The target is a DUF302 domain-containing protein from Prolixibacter bellariivorans.

Target sequence: MEFYLAKTLTDTSFEVALDKVTSALKDQGFGVITEIDVKDTLKKKIDVDFRKYKILGACNPALAHQALESNDKIGIMLPCNVVVQETPEGKIEVSTVNPMEAMKPVATPELEQFAGKVTQHLQSVLDVL

Starting minibinder: SNMTLLDRWQALIDRYADGEITIEELKREMLREAPPRFQRYVRFQWPVWALKMEKLREARAAS

Here is the predicted structure of the unmutated complex.
Amino acid sequence: MEFYLAKTLTDTSFEVALDKVTSALKDQGFGVITEIDVKDTLKKKIDVDFRKYKILGACNPALAHQALESNDKIGIMLPCNVVVQETPEGKIEVSTVNPMEAMKPVATPELEQFAGKVTQHLQSVLDVL
Amino acid sequence: SNMTLLDRWQALIDRYADGEITIEELKREMLREAPPRFQRYVRFQWPVWALKMEKLREARAAS
Repeated sequence: MEFYLAKTLTDTSFEVALDKVTSALKDQGFGVITEIDVKDTLKKKIDVDFRKYKILGACNPALAHQALESNDKIGIMLPCNVVVQETPEGKIEVSTVNPMEAMKPVATPELEQFAGKVTQHLQSVLDVL
Repeated sequence: SNMTLLDRWQALIDRYADGEITIEELKREMLREAPPRFQRYVRFQWPVWALKMEKLREARAAS
């Protein structure tokens, strides 16, 4: 099982895909609490022209609260990243963490249940894109 | 010891927040503590985690 989930979108633009991802996340209870515009950052910081690439930090507050009650240090692993990019081949790809696989080294039974719920929600986001 | 990975990571983050190590040193040490298969996950998450860590240090310095 891969440590991340990904989907290549067809017949869309980067900007349209961003809007769809944000809306799908919201429908699954995830808010985007931070953004990193990698293209803009690289241009501003080191004067490099990079492809369209944005990292969204997404959080589902109800699930996060449940996890934090289990282990207060799980906050180190929050939020979940969702990446929207125009690939080098010119396609639009959305990728995100697969917590079910990623948390195995640190998982307790309670955290495994949390990771499963988050993975299911993130897969549902990708499924509607 | 019997400390969990998250306990060891929290100790590193505290050192970062106190100004004892840089953000680059924090990344390196957190990766070194992580099992190999977990390191790809850490690298994937790092950009947003680093921003969070930087905000933590800024907040601590302001208090």

All structures and outcomes here are computed rather than measured, with each effect judged by comparing predicted interfaces.

What does L5D+L6A+L51V do to the starting design?

Prediction: The modelled interaction gets much weaker, and the binder has no reliable placement. In the starting design, our incumbent, Leu5 touches target Val106, Leu6 lies against target Lys73, Ile74 and Met77, and Leu51 only grazes the target. Adding charge and removing bulk probably spoils the first helix's hydrophobic contact, though the mutations cannot be judged separately.

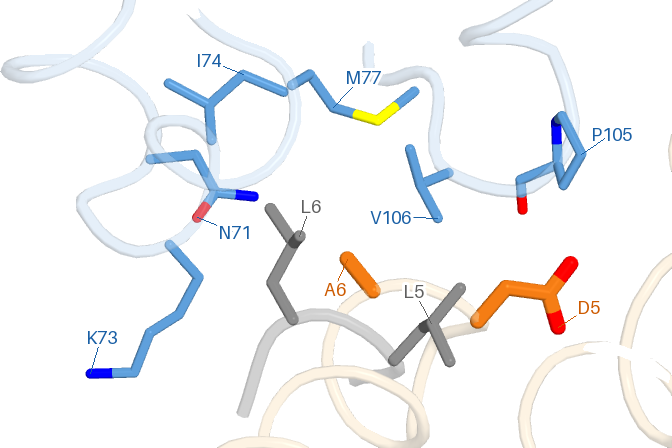
L6A and L5D near target Lys73, Ile74, Met77 and Val106, with old side chains gray, new ones orange and target residues blue. Throughout, dashed lines are the polar contacts of just the one model drawn; the text follows the consensus of the predictions, so the two can differ.

How does L5I+Y41Q fare?

Prediction: This is expected to be a far weaker binder, with no dependable pose. Isoleucine keeps position 5 hydrophobic, whereas glutamine removes a third-helix ring that rests against target Met77, Val97 and Ala102. Losing that ring is the likelier cause.

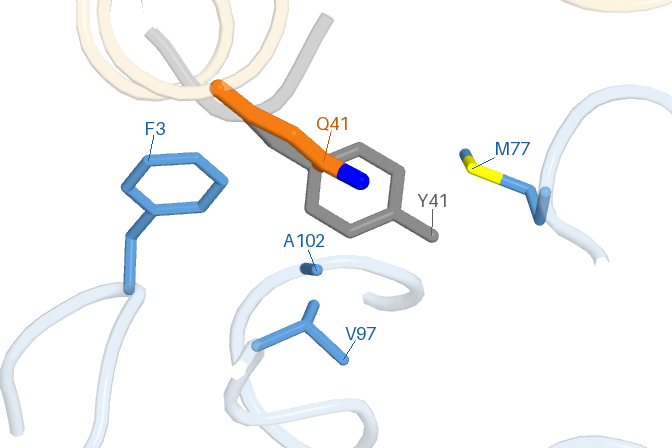
Y41Q beside target Phe3, Met77, Val97 and Ala102.

What about D7E+L51E?

Prediction: Predicted affinity increases, and this design becomes the incumbent. Glu7 still touches target Lys73 but loses the salt bridge Asp7 made. Glu51 sits against target Thr34, which leucine only brushed, and may suit that polar neighbor better. Contacts also shift elsewhere along the third helix, so neither mutation can take sole credit.

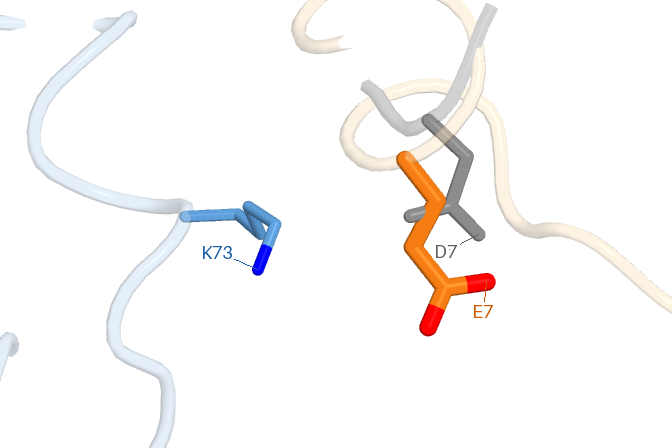
D7E beside target Lys73.

What happens with V48T?

Prediction: The modelled interaction gets much stronger, so Thr48 is carried forward. Val48 lay against target Gly57, Pro79 and Asn81. Threonine, similar in shape but bearing a hydroxyl, keeps the Pro79 and Asn81 contacts, touches target Thr34 and hydrogen-bonds to Asn81. The binder's Gln45 also gains a backbone hydrogen bond with Asn81, and its Glu51 now hydrogen-bonds to Thr34. This partly polar site seems to reward a side chain that both fits and bonds.

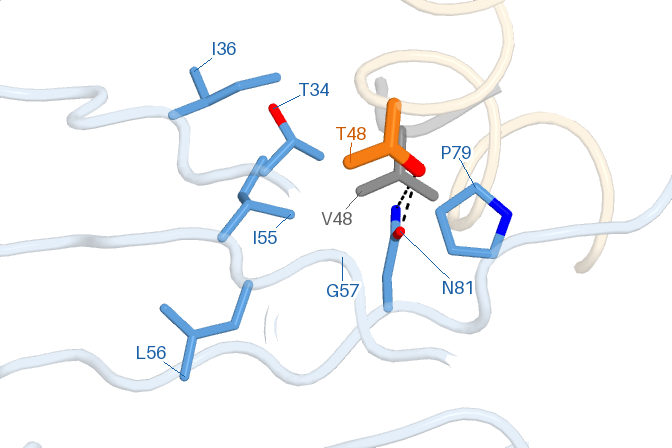
V48T among target Thr34, Gly57, Pro79 and Asn81.

Where does Q10E+Q45H take us?

Prediction: Predicted affinity decreases sharply, and the binding mode becomes uncertain. In the incumbent, Gln10 touches target Lys73 and Ile76, while Gln45 hydrogen-bonds to the backbone of target Pro79 and Asn81. A histidine ring may be unable to match glutamine's geometry, although the new charge at position 10 could also contribute.

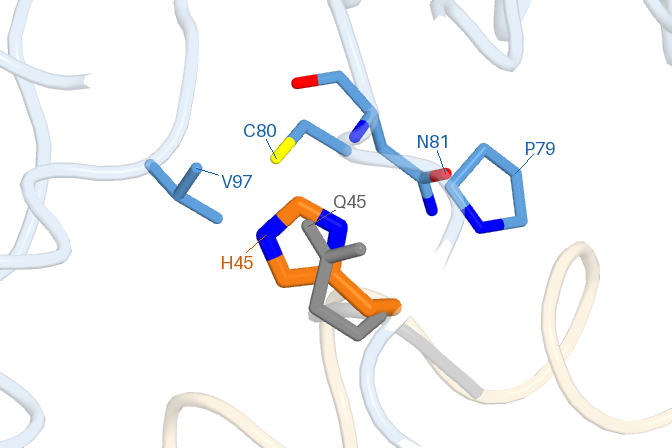
Q45H laid onto the earlier design's pose, near target Pro79, Cys80, Asn81 and Val97.

And I13V+Q45E?

Prediction: A much weaker binder is expected, again without a trustworthy placement. Valine shortens a side chain that touches target Ile76. Glutamate keeps the shape of Gln45 but cannot donate a hydrogen bond to a backbone carbonyl, and it brings charge into a close contact. That plausibly matters more than the lost methyl group.

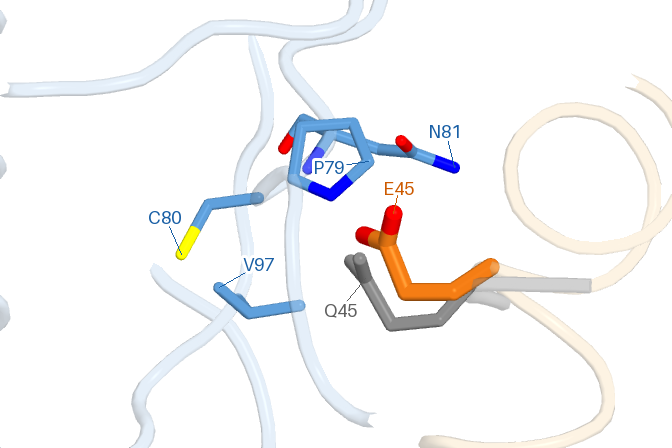
Q45E laid onto the earlier design's pose, near target Pro79, Cys80, Asn81 and Val97.

What does K52Y do alone?

Prediction: The modelled interaction gets far weaker. Lys52 hydrogen-bonds to the backbone of target Gly75, Ile76 and Leu78, whereas tyrosine makes no lasting contact. The binder's Trp49 also loses its bond to the backbone of target Met77. Lysine's long reach and charged amine appear well suited to this cluster of carbonyls.

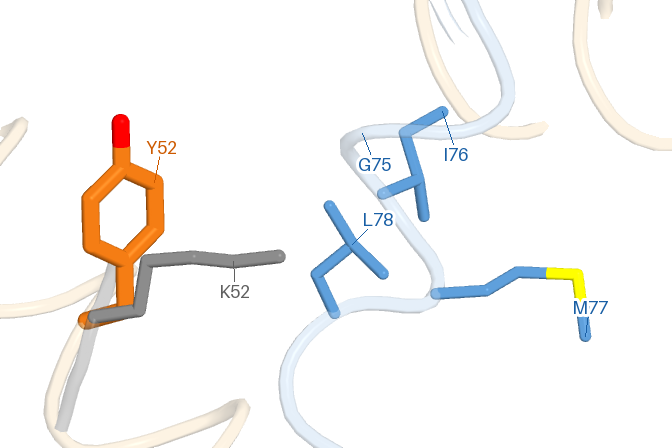
K52Y near target Gly75, Ile76, Met77 and Leu78.

How about W49L+M53L?

Prediction: Predicted affinity decreases greatly, leaving the pose in doubt. The incumbent's Trp49 lies against target Met77 and hydrogen-bonds to the backbone of Met77 and Pro79. Leucine offers less surface and no side-chain donor. Since Met53 only skims target Ile76, losing tryptophan is the more probable cause.

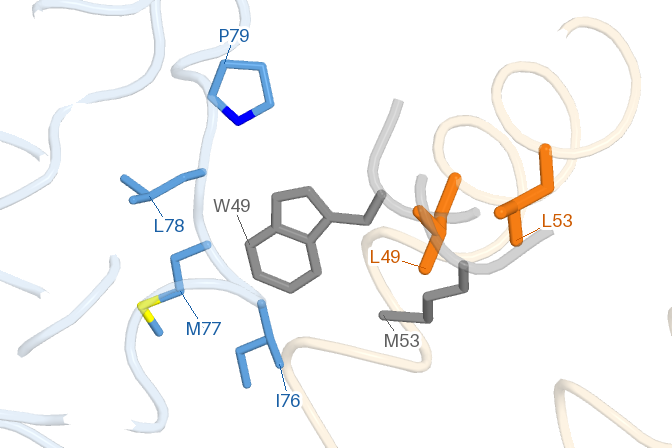
W49L and M53L near target Ile76, Met77, Leu78 and Pro79.

What follows from F44H+W49F?

Prediction: The variant is expected to be a far weaker binder, and the model cannot place it with confidence. Phe44 covers target Asn81, Val83, Thr96 and Val97, a surface that may suit the smaller, more polar histidine poorly. Phenylalanine keeps position 49 aromatic but lacks tryptophan's ring NH. Either loss could be responsible.

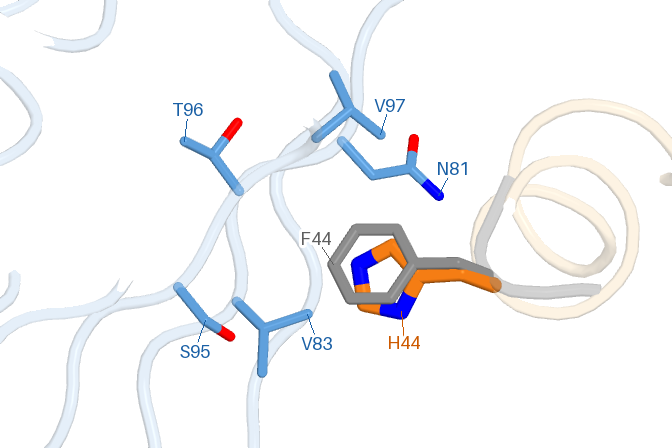
F44H laid onto the earlier design's pose, near target Asn81, Val83, Thr96 and Val97.

What is the effect of L6M+R40E+Q45N?

Prediction: The modelled interaction gets much weaker, with no settled arrangement. Methionine reshapes Leu6's contact with target Ile74 and Met77, glutamate reverses the charge beside target Phe3, and asparagine shortens Gln45's reach toward the target backbone. This trial cannot apportion the blame.

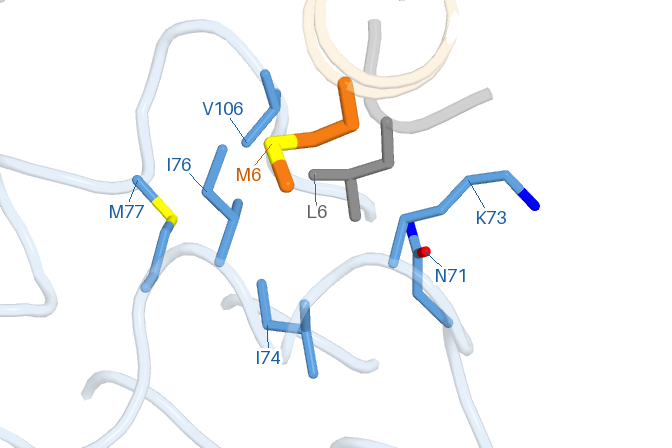
L6M near target Lys73, Ile74 and Met77.

Now, what about F38M+R40I+Y41F?

Prediction: Predicted affinity decreases steeply, and no convincing pose emerges. The incumbent's Phe38 touches target Met77, Ala102, Met103 and Val106, and its Arg40 touches target Phe3. Tyr41 loses only its hydroxyl. All the replacements are hydrophobic, as these neighbors are, so the contacts do not readily explain the result.

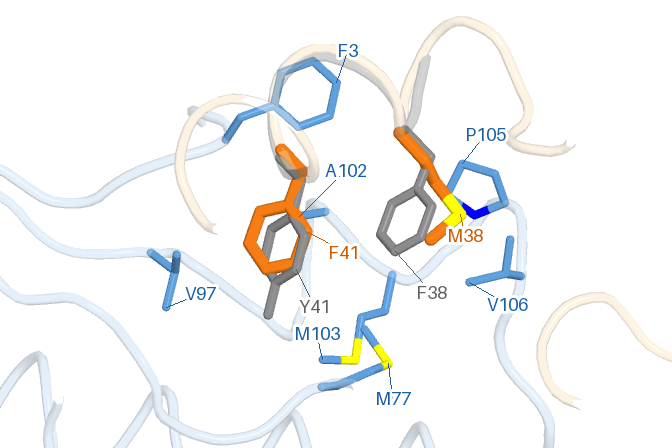
Y41F and F38M laid onto the earlier design's pose, near target Met77, Val97, Ala102 and Val106.

What does R40A do by itself?

Prediction: Predicted affinity is about unchanged, and the incumbent stays. Alanine touches target Phe3 just as arginine does, suggesting that the long, charged side chain adds little in this design.

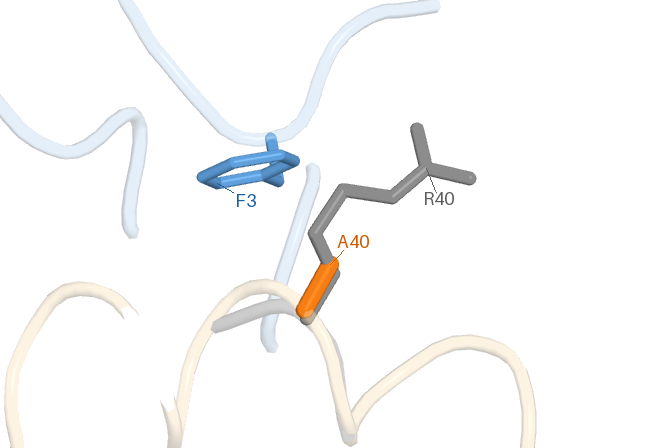
R40A beside target Phe3.

How does R28E+F38M+M53R compare?

Prediction: This design is expected to be a stronger binder and takes over as the incumbent. Met38 keeps the contact with target Val106 and adds Pro105, giving up Met77, Ala102 and Met103. Position 28, in the second helix, makes no steady target contact before or after, and Arg53 only brushes target Gly75 and Ile76. The binder's Arg40 gains a salt bridge with target Glu2. That bridge or methionine's flexibility may help, but no single mutation is isolated.

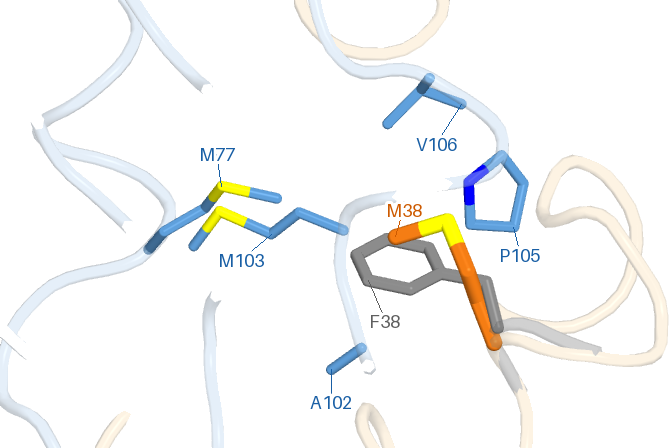
F38M near target Met77, Ala102, Met103, Pro105 and Val106.

What happens with Q45N+K52Q?

Prediction: The modelled interaction gets far weaker. Asn45 still bonds to the backbone of target Asn81 but loses Gln45's bond to Pro79 and its contacts with Cys80 and Val97. Gln52 only grazes the target, forfeiting lysine's bonds to the backbone of Gly75 and Leu78, and the Arg40 salt bridge disappears too. Reach seems important at both mutated positions.

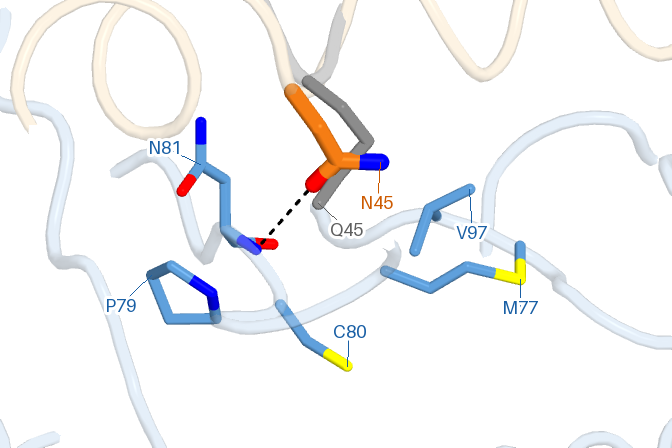
Q45N near target Pro79, Cys80, Asn81 and Val97.

What about R37V?

Prediction: Predicted affinity decreases markedly, and the placement becomes unreliable. The incumbent's Arg37 simply rests against target Pro105, a contact too modest to explain this. Valine's branching may disfavor the start of the third helix.

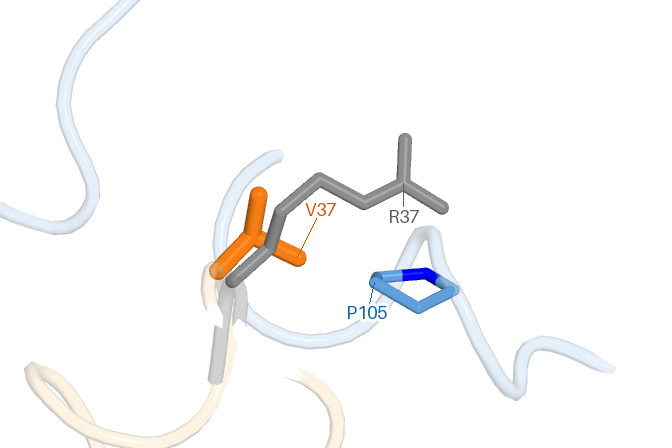
R37V laid onto the earlier design's pose, beside target Pro105.

And what does L6N do?

Prediction: A much weaker binder is expected, with no well-defined pose. Asparagine is near leucine in size but presents a polar amide to target Lys73, Ile74 and Met77. Since the variants containing alanine or methionine here also fare poorly, the site may favor both leucine's hydrophobicity and its shape.

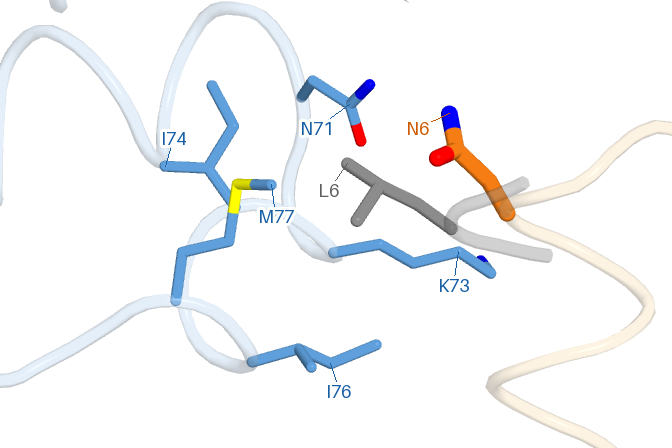
L6N laid onto the earlier design's pose, near target Lys73, Ile74 and Met77.

The best design overall carries D7E+R28E+F38M+V48T+L51E+M53R. It has a confidently modelled interface and is expected to be a far stronger binder than the starting design.

Final sequence: SNMTLLERWQALIDRYADGEITIEELKEEMLREAPPRMQRYVRFQWPTWAEKREKLREARAAS

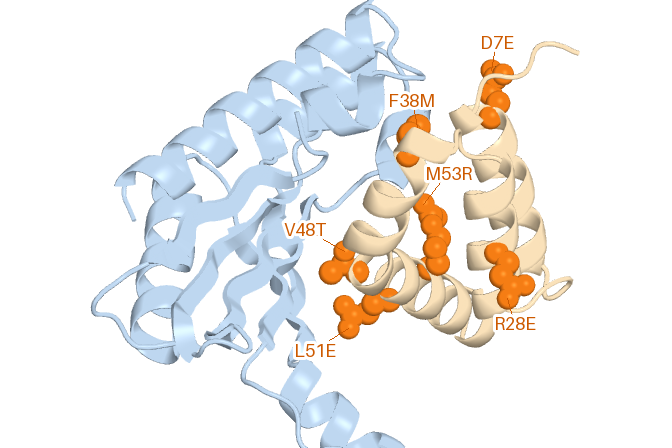
The final complex, with the target pale blue, the binder pale orange and side chains that differ from the start as orange spheres.

So what does this target want from a binder? The predictions favor a third helix that hydrogen-bonds along the target's stretch from Gly75 to Asn81, using Gln45, Trp49 and Lys52 for the backbone and the small hydroxyl side chain of Thr48 for Asn81. Around these they favor nonpolar cover: the binder's Leu6 against target Ile74 and Met77, its Tyr41 against Met77 and Val97, and its Phe44 against Val83 and Val97. The evidence is most direct for Leu6, Thr48 and Lys52, along with Arg37, because each of those positions is tested alone.

At the margins, the predictions accept glutamate at binder positions 7 and 51, methionine at 38 and alanine at 40. They disfavor a polar residue at 6, valine at 37 and tyrosine at 52. Less certainly, since the mutations come in combination, they argue against replacing Gln45 or Trp49, or putting polar side chains in place of the rings at 41 and 44.